# Comparing antibody variants against a bacterial DNA repair methyltransferase

The target is a bacterial methylated-DNA--[protein]-cysteine S-methyltransferase. The site combines helices bearing aromatic and other hydrophobic side chains with largely polar loops.

Target sequence: MTEKPEKRNFFQDVYEVVEQIPAGRVTSYGAIASYLGSKGSARMVGWALIASHPAIKIPAHRVVNRIGMLTGSQHFDSPNAMQERLEQEGVKVENNQVVDFQKLFWDPAKELL

Starting antibody Fv: VH: EVQLVQSGAEVKKPGSSVKVSCKASGYTFAWYELSWVRQAPGQGLEWMGVIYPAADFTNYAQKFQGRVTITADESTSTAYMELSSLRSEDTAVYYCARLELRENEEKDYWGQGTLVTVSS VL: NFMLTQPHSVSESPGKTVTISCTRSSGGIGHNPVQWYQQRPGSAPTTVIYENNKIASGVPDRFSGSIDSSSNSASLTISGLKTEDEADYYCQSHDETPNHDVFGGGTKLTVL

In silico complex, binder last:
């Protein structure tokens, strides 16, 4: 065992959770952080998703803030890319916010038994 | 009993650098962000940046980009903030703080502060 | 990128109620939780309110917090004001872009 077992890449843990988010559902940075427990924060989840582009193909567009706002949209290939990918999956977005967010919310703590 | 204990006060000349330490105890150091916040005399609180030791990740306020370096040593549970090219306006009390609230947490934790005085 | 604006100072008599405002410049006040800190001279700040309206452990229940979407602001209210409440008060929230913590400019509360 190395001197840095806690240095296991938290970003990789984030990517594994994000890969499980179903099409048509969304989750939040905070929900992912809470699910991963004492390993990180909502802030770090956001940076992990930014770092994934473009080499790691994950559905980062399905991760929004705690009230369903597309706060990460500026880190996609174009300003509308995040919204367009969500809309292709049947997720409606109005005023940069997921419509019916609570209904579409996917909580990894409940869904990834 | 989370504790953050900082190194002692420093007097520095303009143009030099300062490195302030913050030793953490009472929690798993690697798994929480640790921020640095400063306060010039008679002024408000100013966020400088953050480190996330588990991911070896840092993020800095734009004002300090290029002058601040935040590091951590997990083996000693100690974070460091280094500020270079010091000016008289960098005279301040520097705090480390665990500002992140996790589920069921009711407060953040602050170090006692380290006065850095920059004078000729 | 948002700022939090507080009045520079407020004052009120013992036994009265004071409210300190914290106005968010862009984006909604409810987008990110607001914390309130108390700082006495020579001391580090301490939490009095977290997550908009939750009272921190050990803090008297005469402290309360709220947010108001119509004015895009948070408020710290201290009722039954005591001389020991004289301190500087800061609001704080997290800005997701550029992913920074943001402090208000601070409010000096004087109890006269």

All structures and outcomes here are computed predictions, untested by experiment. Numbering runs sequentially along each chain. Antibody residues are marked VH or VL, and unmarked residues belong to the target.

Initially, VH Y52, VH A55 and VH F57 rest against M44, F11 and W47, respectively, while VH E33 and VL D101 form salt bridges with R43. Each candidate is built on the current lead, beginning with this design.

## 1. What do VH W31S and VL H31L do together?

The candidate ranks far higher and becomes the current lead. In CDR-H1, serine gives up tryptophan's contacts with S38 and K39. In CDR-L1, leucine meets I67, whereas histidine met M69. Hydrogen bonds appear from VH Y52 to the F10 backbone and from the VL G30 backbone to R66. Pairing leucine with isoleucine plausibly helps, but neither edit is isolated.

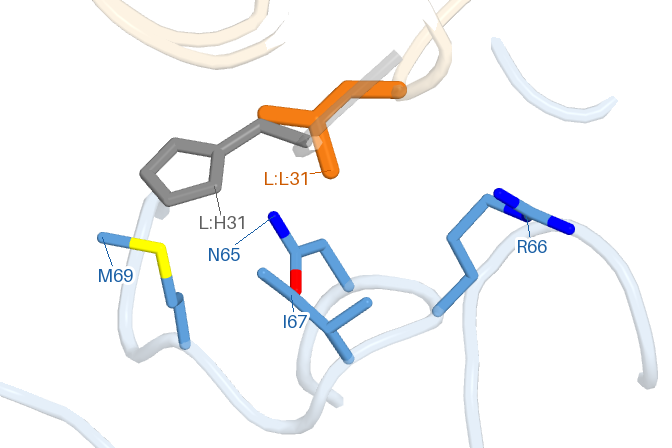
VL H31L near I67 and M69, with the old side chain gray, the new one orange and target residues blue. In every panel, a dashed line is a polar contact in that particular model; only those that persist from model to model count as bonds in the text.

## 2. How does VH V50T fare?

It ranks lower and is dropped. This CDR-H2 position still touches W47, but VL N99 loses its backbone hydrogen bond to W47 and its contact with I50. Threonine resembles valine in size, so its hydroxyl may be what suits this hydrophobic spot poorly.

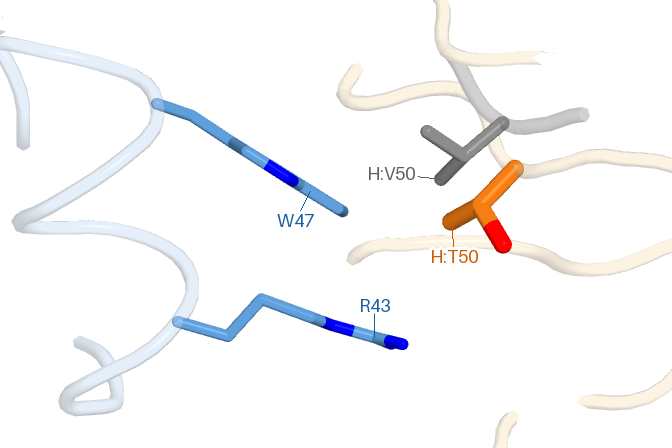
VH V50T beside R43 and W47.

## 3. What follows from VL N99R?

The edit is predicted to be harmful, so the current lead stands. The CDR-L3 asparagine touches W47 and I50 and hydrogen-bonds to W47 through its backbone. Arginine lies against R43, G46 and W47 without that bond. Its length, or its positive charge near R43, may be responsible.

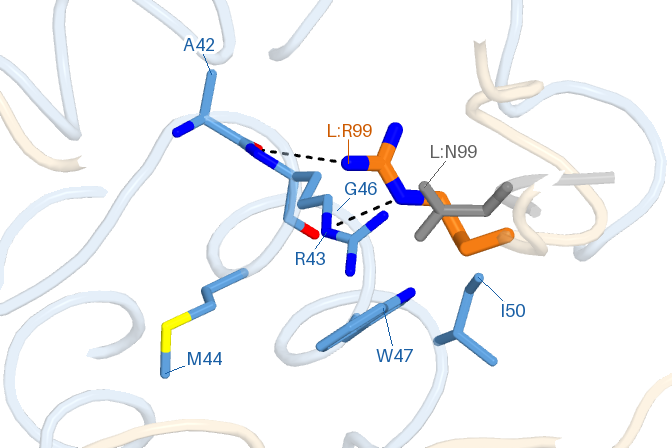
VL N99R among R43, G46, W47 and I50.

## 4. What happens with VH R102W?

This candidate ranks far lower and is set aside. In CDR-H3, arginine hydrogen-bonds to the S38 and K39 backbones. Tryptophan instead meets K7, F10, S38 and M44, and the pose shifts, separating VH V50 from W47 and VH A55 from F11. The ring seems to find new partners at the expense of CDR-H2.

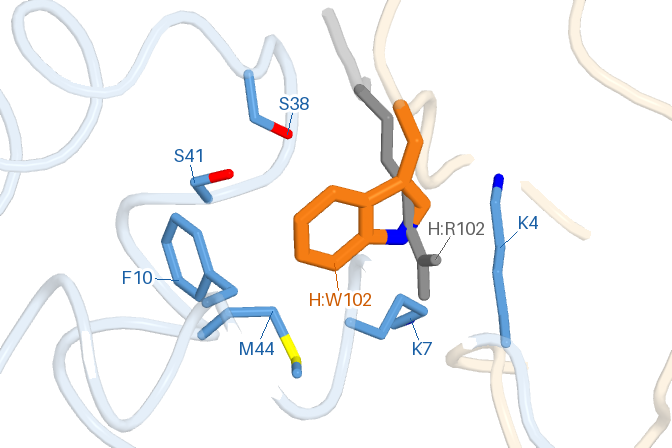
VH R102W near K7, F10, S38 and M44, with the old binder overlaid on the new pose.

## 5. How do VH P53F, VH L101D and VL N99V combine?

They are predicted to be very harmful, and none is kept. The antibody docks differently: VH F53 has no stable contact, VH D101 meets A42, and VL V99 touches R43, M44 and W47 without the earlier backbone bond. The changed pose obscures each edit's share.

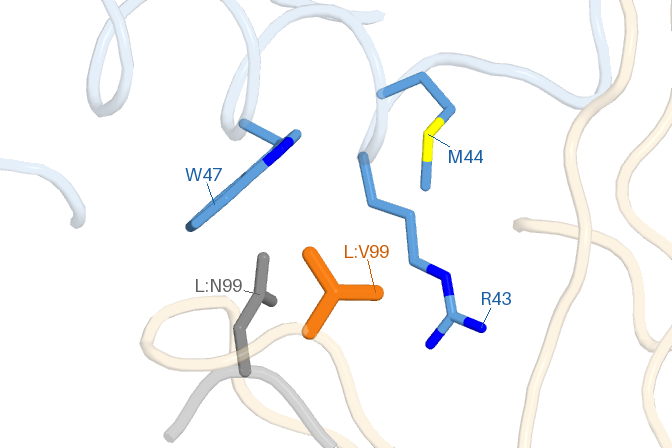
VL N99V near R43, M44 and W47, with the old binder overlaid on the new pose.

## 6. Where does VH E33F rank?

It ranks higher and becomes the current lead. This CDR-H1 position trades its R43 salt bridge for contacts with F11 and M44, still touching W47. Nearby, VH Y52 and VH A54 reach N9. Covering the hydrophobic patch with a phenyl ring appears to be worth more than the charge pair.

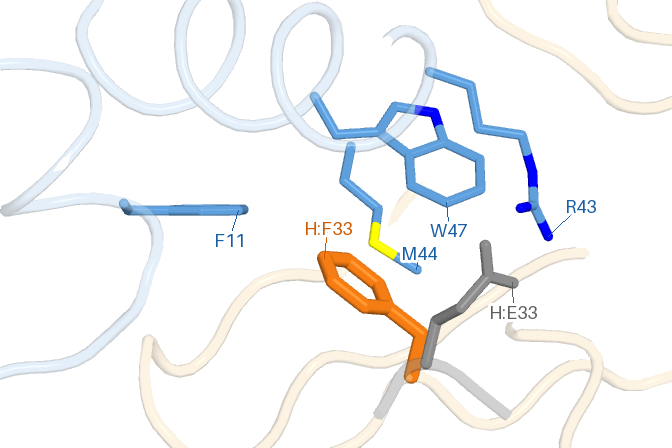
VH E33F among F11, R43, M44 and W47.

## 7. What do VL E96H and VL T97N change?

The pair ranks lower and is dropped. In CDR-L3, histidine meets Y29, giving up glutamate's hydrogen bond to N65 and contact with T71. Asparagine bonds to Q74, whereas threonine bonded to the T71 backbone. Losing the N65 link may matter, though either edit could be responsible.

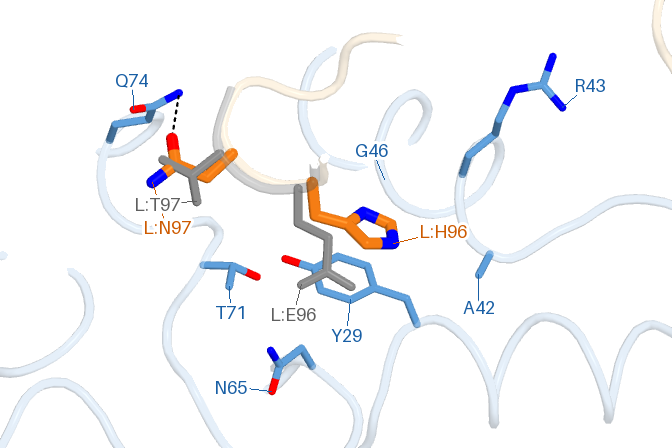
VL E96H and VL T97N near Y29, N65, T71 and Q74.

## 8. How do VH F33W and VH A55S fare?

They rank far lower, leaving the current lead in place. Tryptophan keeps phenylalanine's partners, but serine only grazes F11, and VH Y52 and VH A54 leave N9. Extra ring bulk or a hydroxyl beside F11 could disturb the fit.

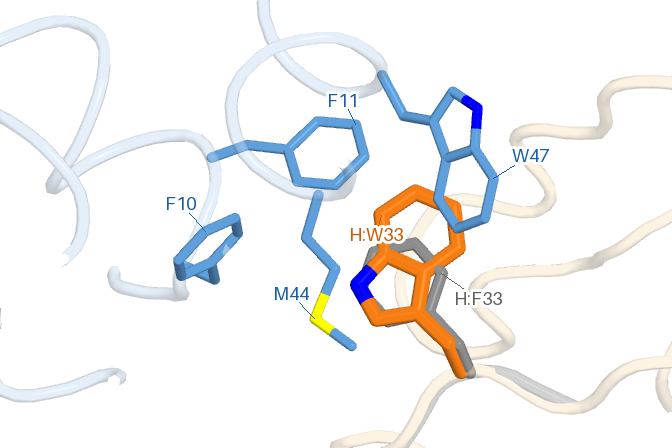
VH F33W beside F10, F11, M44 and W47.

## 9. What comes of pairing VH R102W with VL N99T?

The combination is predicted to be harmful and is not kept. Tryptophan replaces arginine's bonds to the S38 and K39 backbones with packing against F10, G37 and S38. Threonine retains the backbone bond to W47 but loses asparagine's bond to H75. The pose shifts, as it does with VH R102W alone, suggesting that tryptophan contributes.

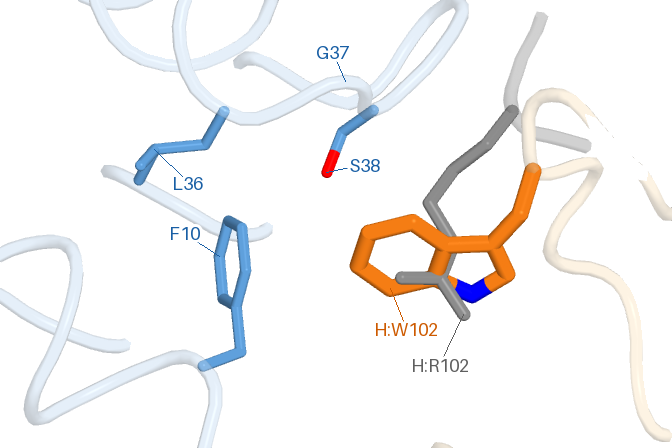
VH R102W near F10, G37 and S38, with the old binder overlaid on the new pose.

## 10. What does VL P33D do?

It is predicted to be harmless, ranking about the same, and is not adopted. Neither residue at this CDR-L1 position holds a steady target contact. Elsewhere, K7 gains a salt bridge with VH E100 but nears the positive VH R102, effects that may offset each other.

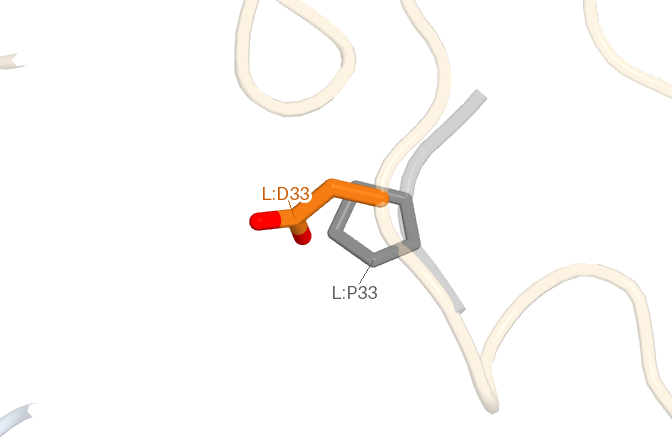
VL P33D, with no target residue close enough to draw.

## 11. Where do VH E100R, VL P33D and VL P98T rank together?

The candidate ranks higher, and all three edits carry forward. Arginine only brushes S38, G40 and M44, whereas glutamate rested against M44. Aspartate grazes K39 and G40, and threonine, like proline, scarcely reaches Q74. The benefit may be indirect: VH L99 gains M44 and W47, and VH F33 gains F10, although VH R102 lets go of K39. No single edit can take the credit.

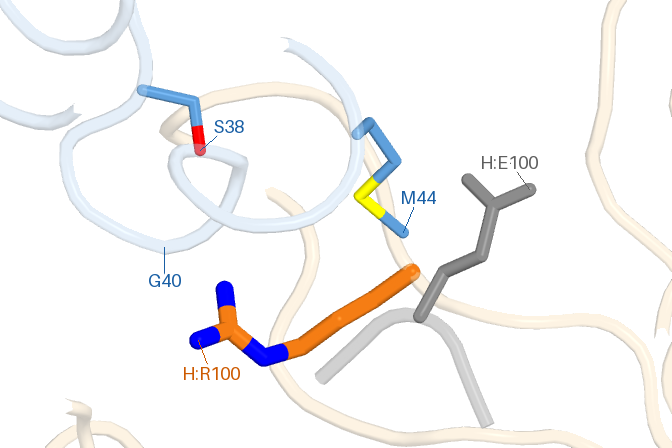
VH E100R near S38, G40 and M44.

## 12. How does VH F33W fare alone?

It ranks far lower, so phenylalanine stays. Tryptophan retains F11, M44 and W47 but loses F10. VH L101 also loses F10, and VH L99 leaves M44 and W47. The larger ring probably prevents its neighbors from settling onto the patch, which would also fit candidate 8.

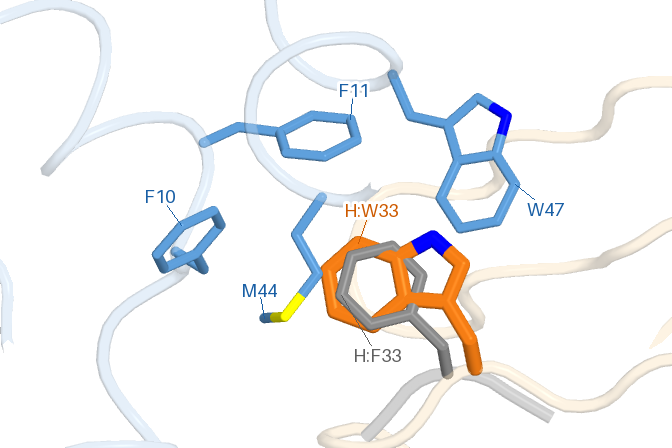
VH F33W among F10, F11, M44 and W47.

## 13. What follows from VH R100Y and VL D33T?

These edits are predicted to be harmful and are dropped. Tyrosine gains a hydrogen bond to R43 through its backbone, while threonine lacks aspartate's light contacts. VH F33 loses F10, and VH L99 loses M44 and W47. That lost packing plausibly outweighs the new bond.

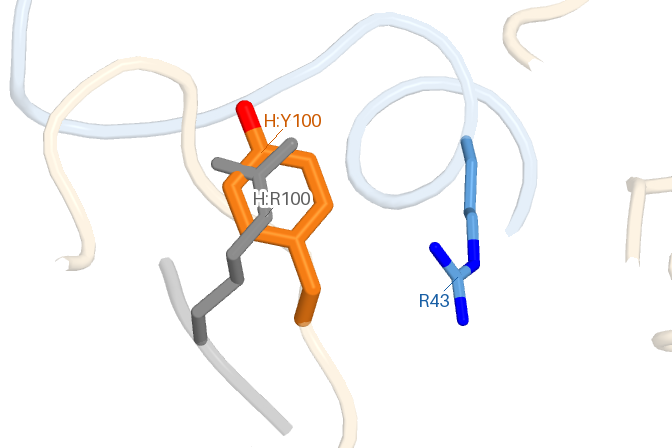
VH R100Y beside R43, with the old binder overlaid on the new pose.

## 14. What happens with VL D33Y and VL E96Y?

The candidate ranks far lower and is set aside. The edits replace an aspartate near K39 and a glutamate bonded to N65 with bulky rings. No reliable pose emerges, so new contacts cannot explain the result.

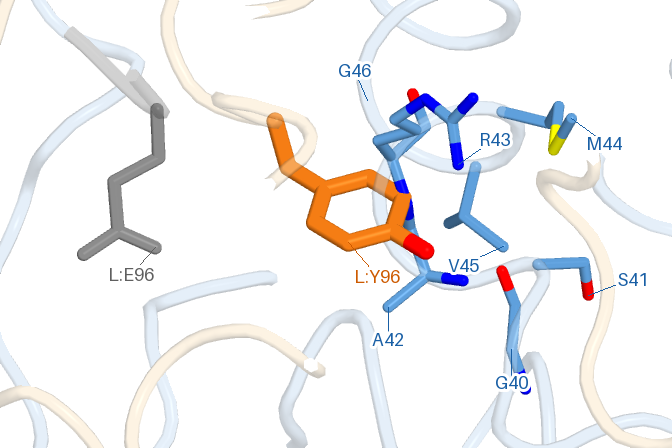
VL E96Y near S41, A42 and R43, with the variant overlaid on the earlier design's pose.

## 15. What does VH E103S change?

The ranking is essentially unchanged, and the current lead stays. Serine preserves this CDR-H3 position's backbone-to-backbone hydrogen bond with G37 and also bonds to that backbone through its side chain. Glutamate's charge seems dispensable.

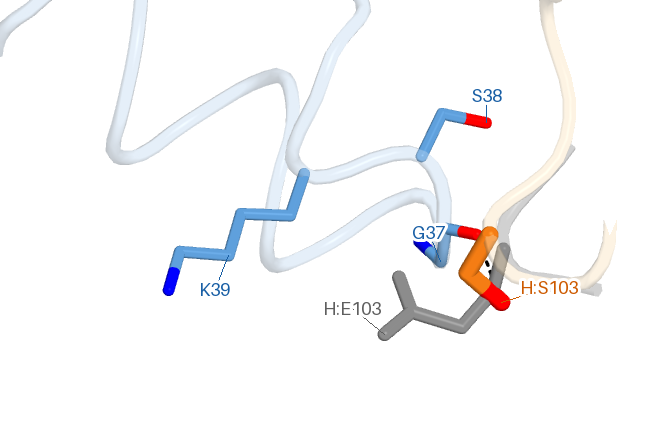
VH E103S beside G37, S38 and K39.

## 16. How do VH A30S, VH E103P and VL N99Q combine?

They are predicted to be harmless, ranking about level, and are not adopted. VH S30, like alanine, makes no stable contact. Proline touches G37 without the backbone bond. Glutamine loses the H75 bond but keeps the I50 contact and the backbone bond to W47, perhaps explaining the tolerance.

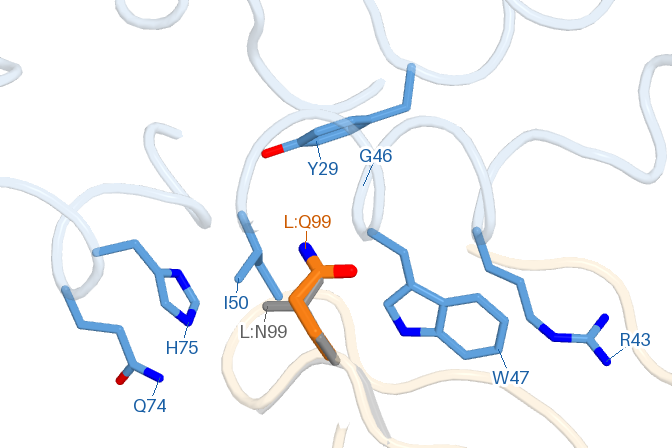
VL N99Q near G46, W47, I50 and H75.

## What this target wants from a binder

Candidate 11 is the best overall and ranks far higher than the start. It carries VH W31S, VH E33F, VH E100R, VL H31L, VL P33D and VL P98T, and its interface is confidently predicted.

Final sequence: VH: EVQLVQSGAEVKKPGSSVKVSCKASGYTFASYFLSWVRQAPGQGLEWMGVIYPAADFTNYAQKFQGRVTITADESTSTAYMELSSLRSEDTAVYYCARLRLRENEEKDYWGQGTLVTVSS VL: NFMLTQPHSVSESPGKTVTISCTRSSGGIGLNDVQWYQQRPGSAPTTVIYENNKIASGVPDRFSGSIDSSSNSASLTISGLKTEDEADYYCQSHDETTNHDVFGGGTKLTVL

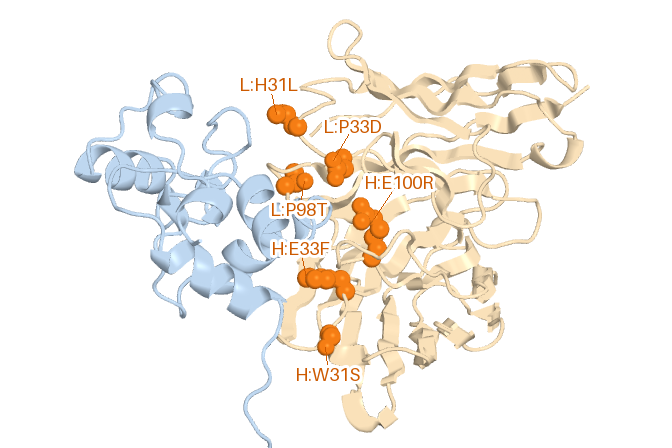
The final complex, with the target pale blue, the binder pale orange and side chains that differ from the start as orange spheres.

The predictions favor close hydrophobic cover over F10, F11, M44 and W47. VH F33 spans this patch, supported by aromatic VH Y52 and VH F57 and aliphatic VH V50, VH A55, VH L99 and VH L101. Size matters, since phenylalanine is strongly preferred to tryptophan at VH position 33.

Around the patch, the favored design pairs acidic VL D101 with R43, hydrogen-bonding VL E96 with N65, and hydrophobic VL L31 with I67. A neutral amide suits VL position 99, while VH position 103 tolerates varied side chains.

The predictions argue against tryptophan at VH positions 33 and 102, threonine at VH position 50, and arginine at VL position 99. Rings at VL position 96 also look unfavorable, although that evidence comes only from combined edits.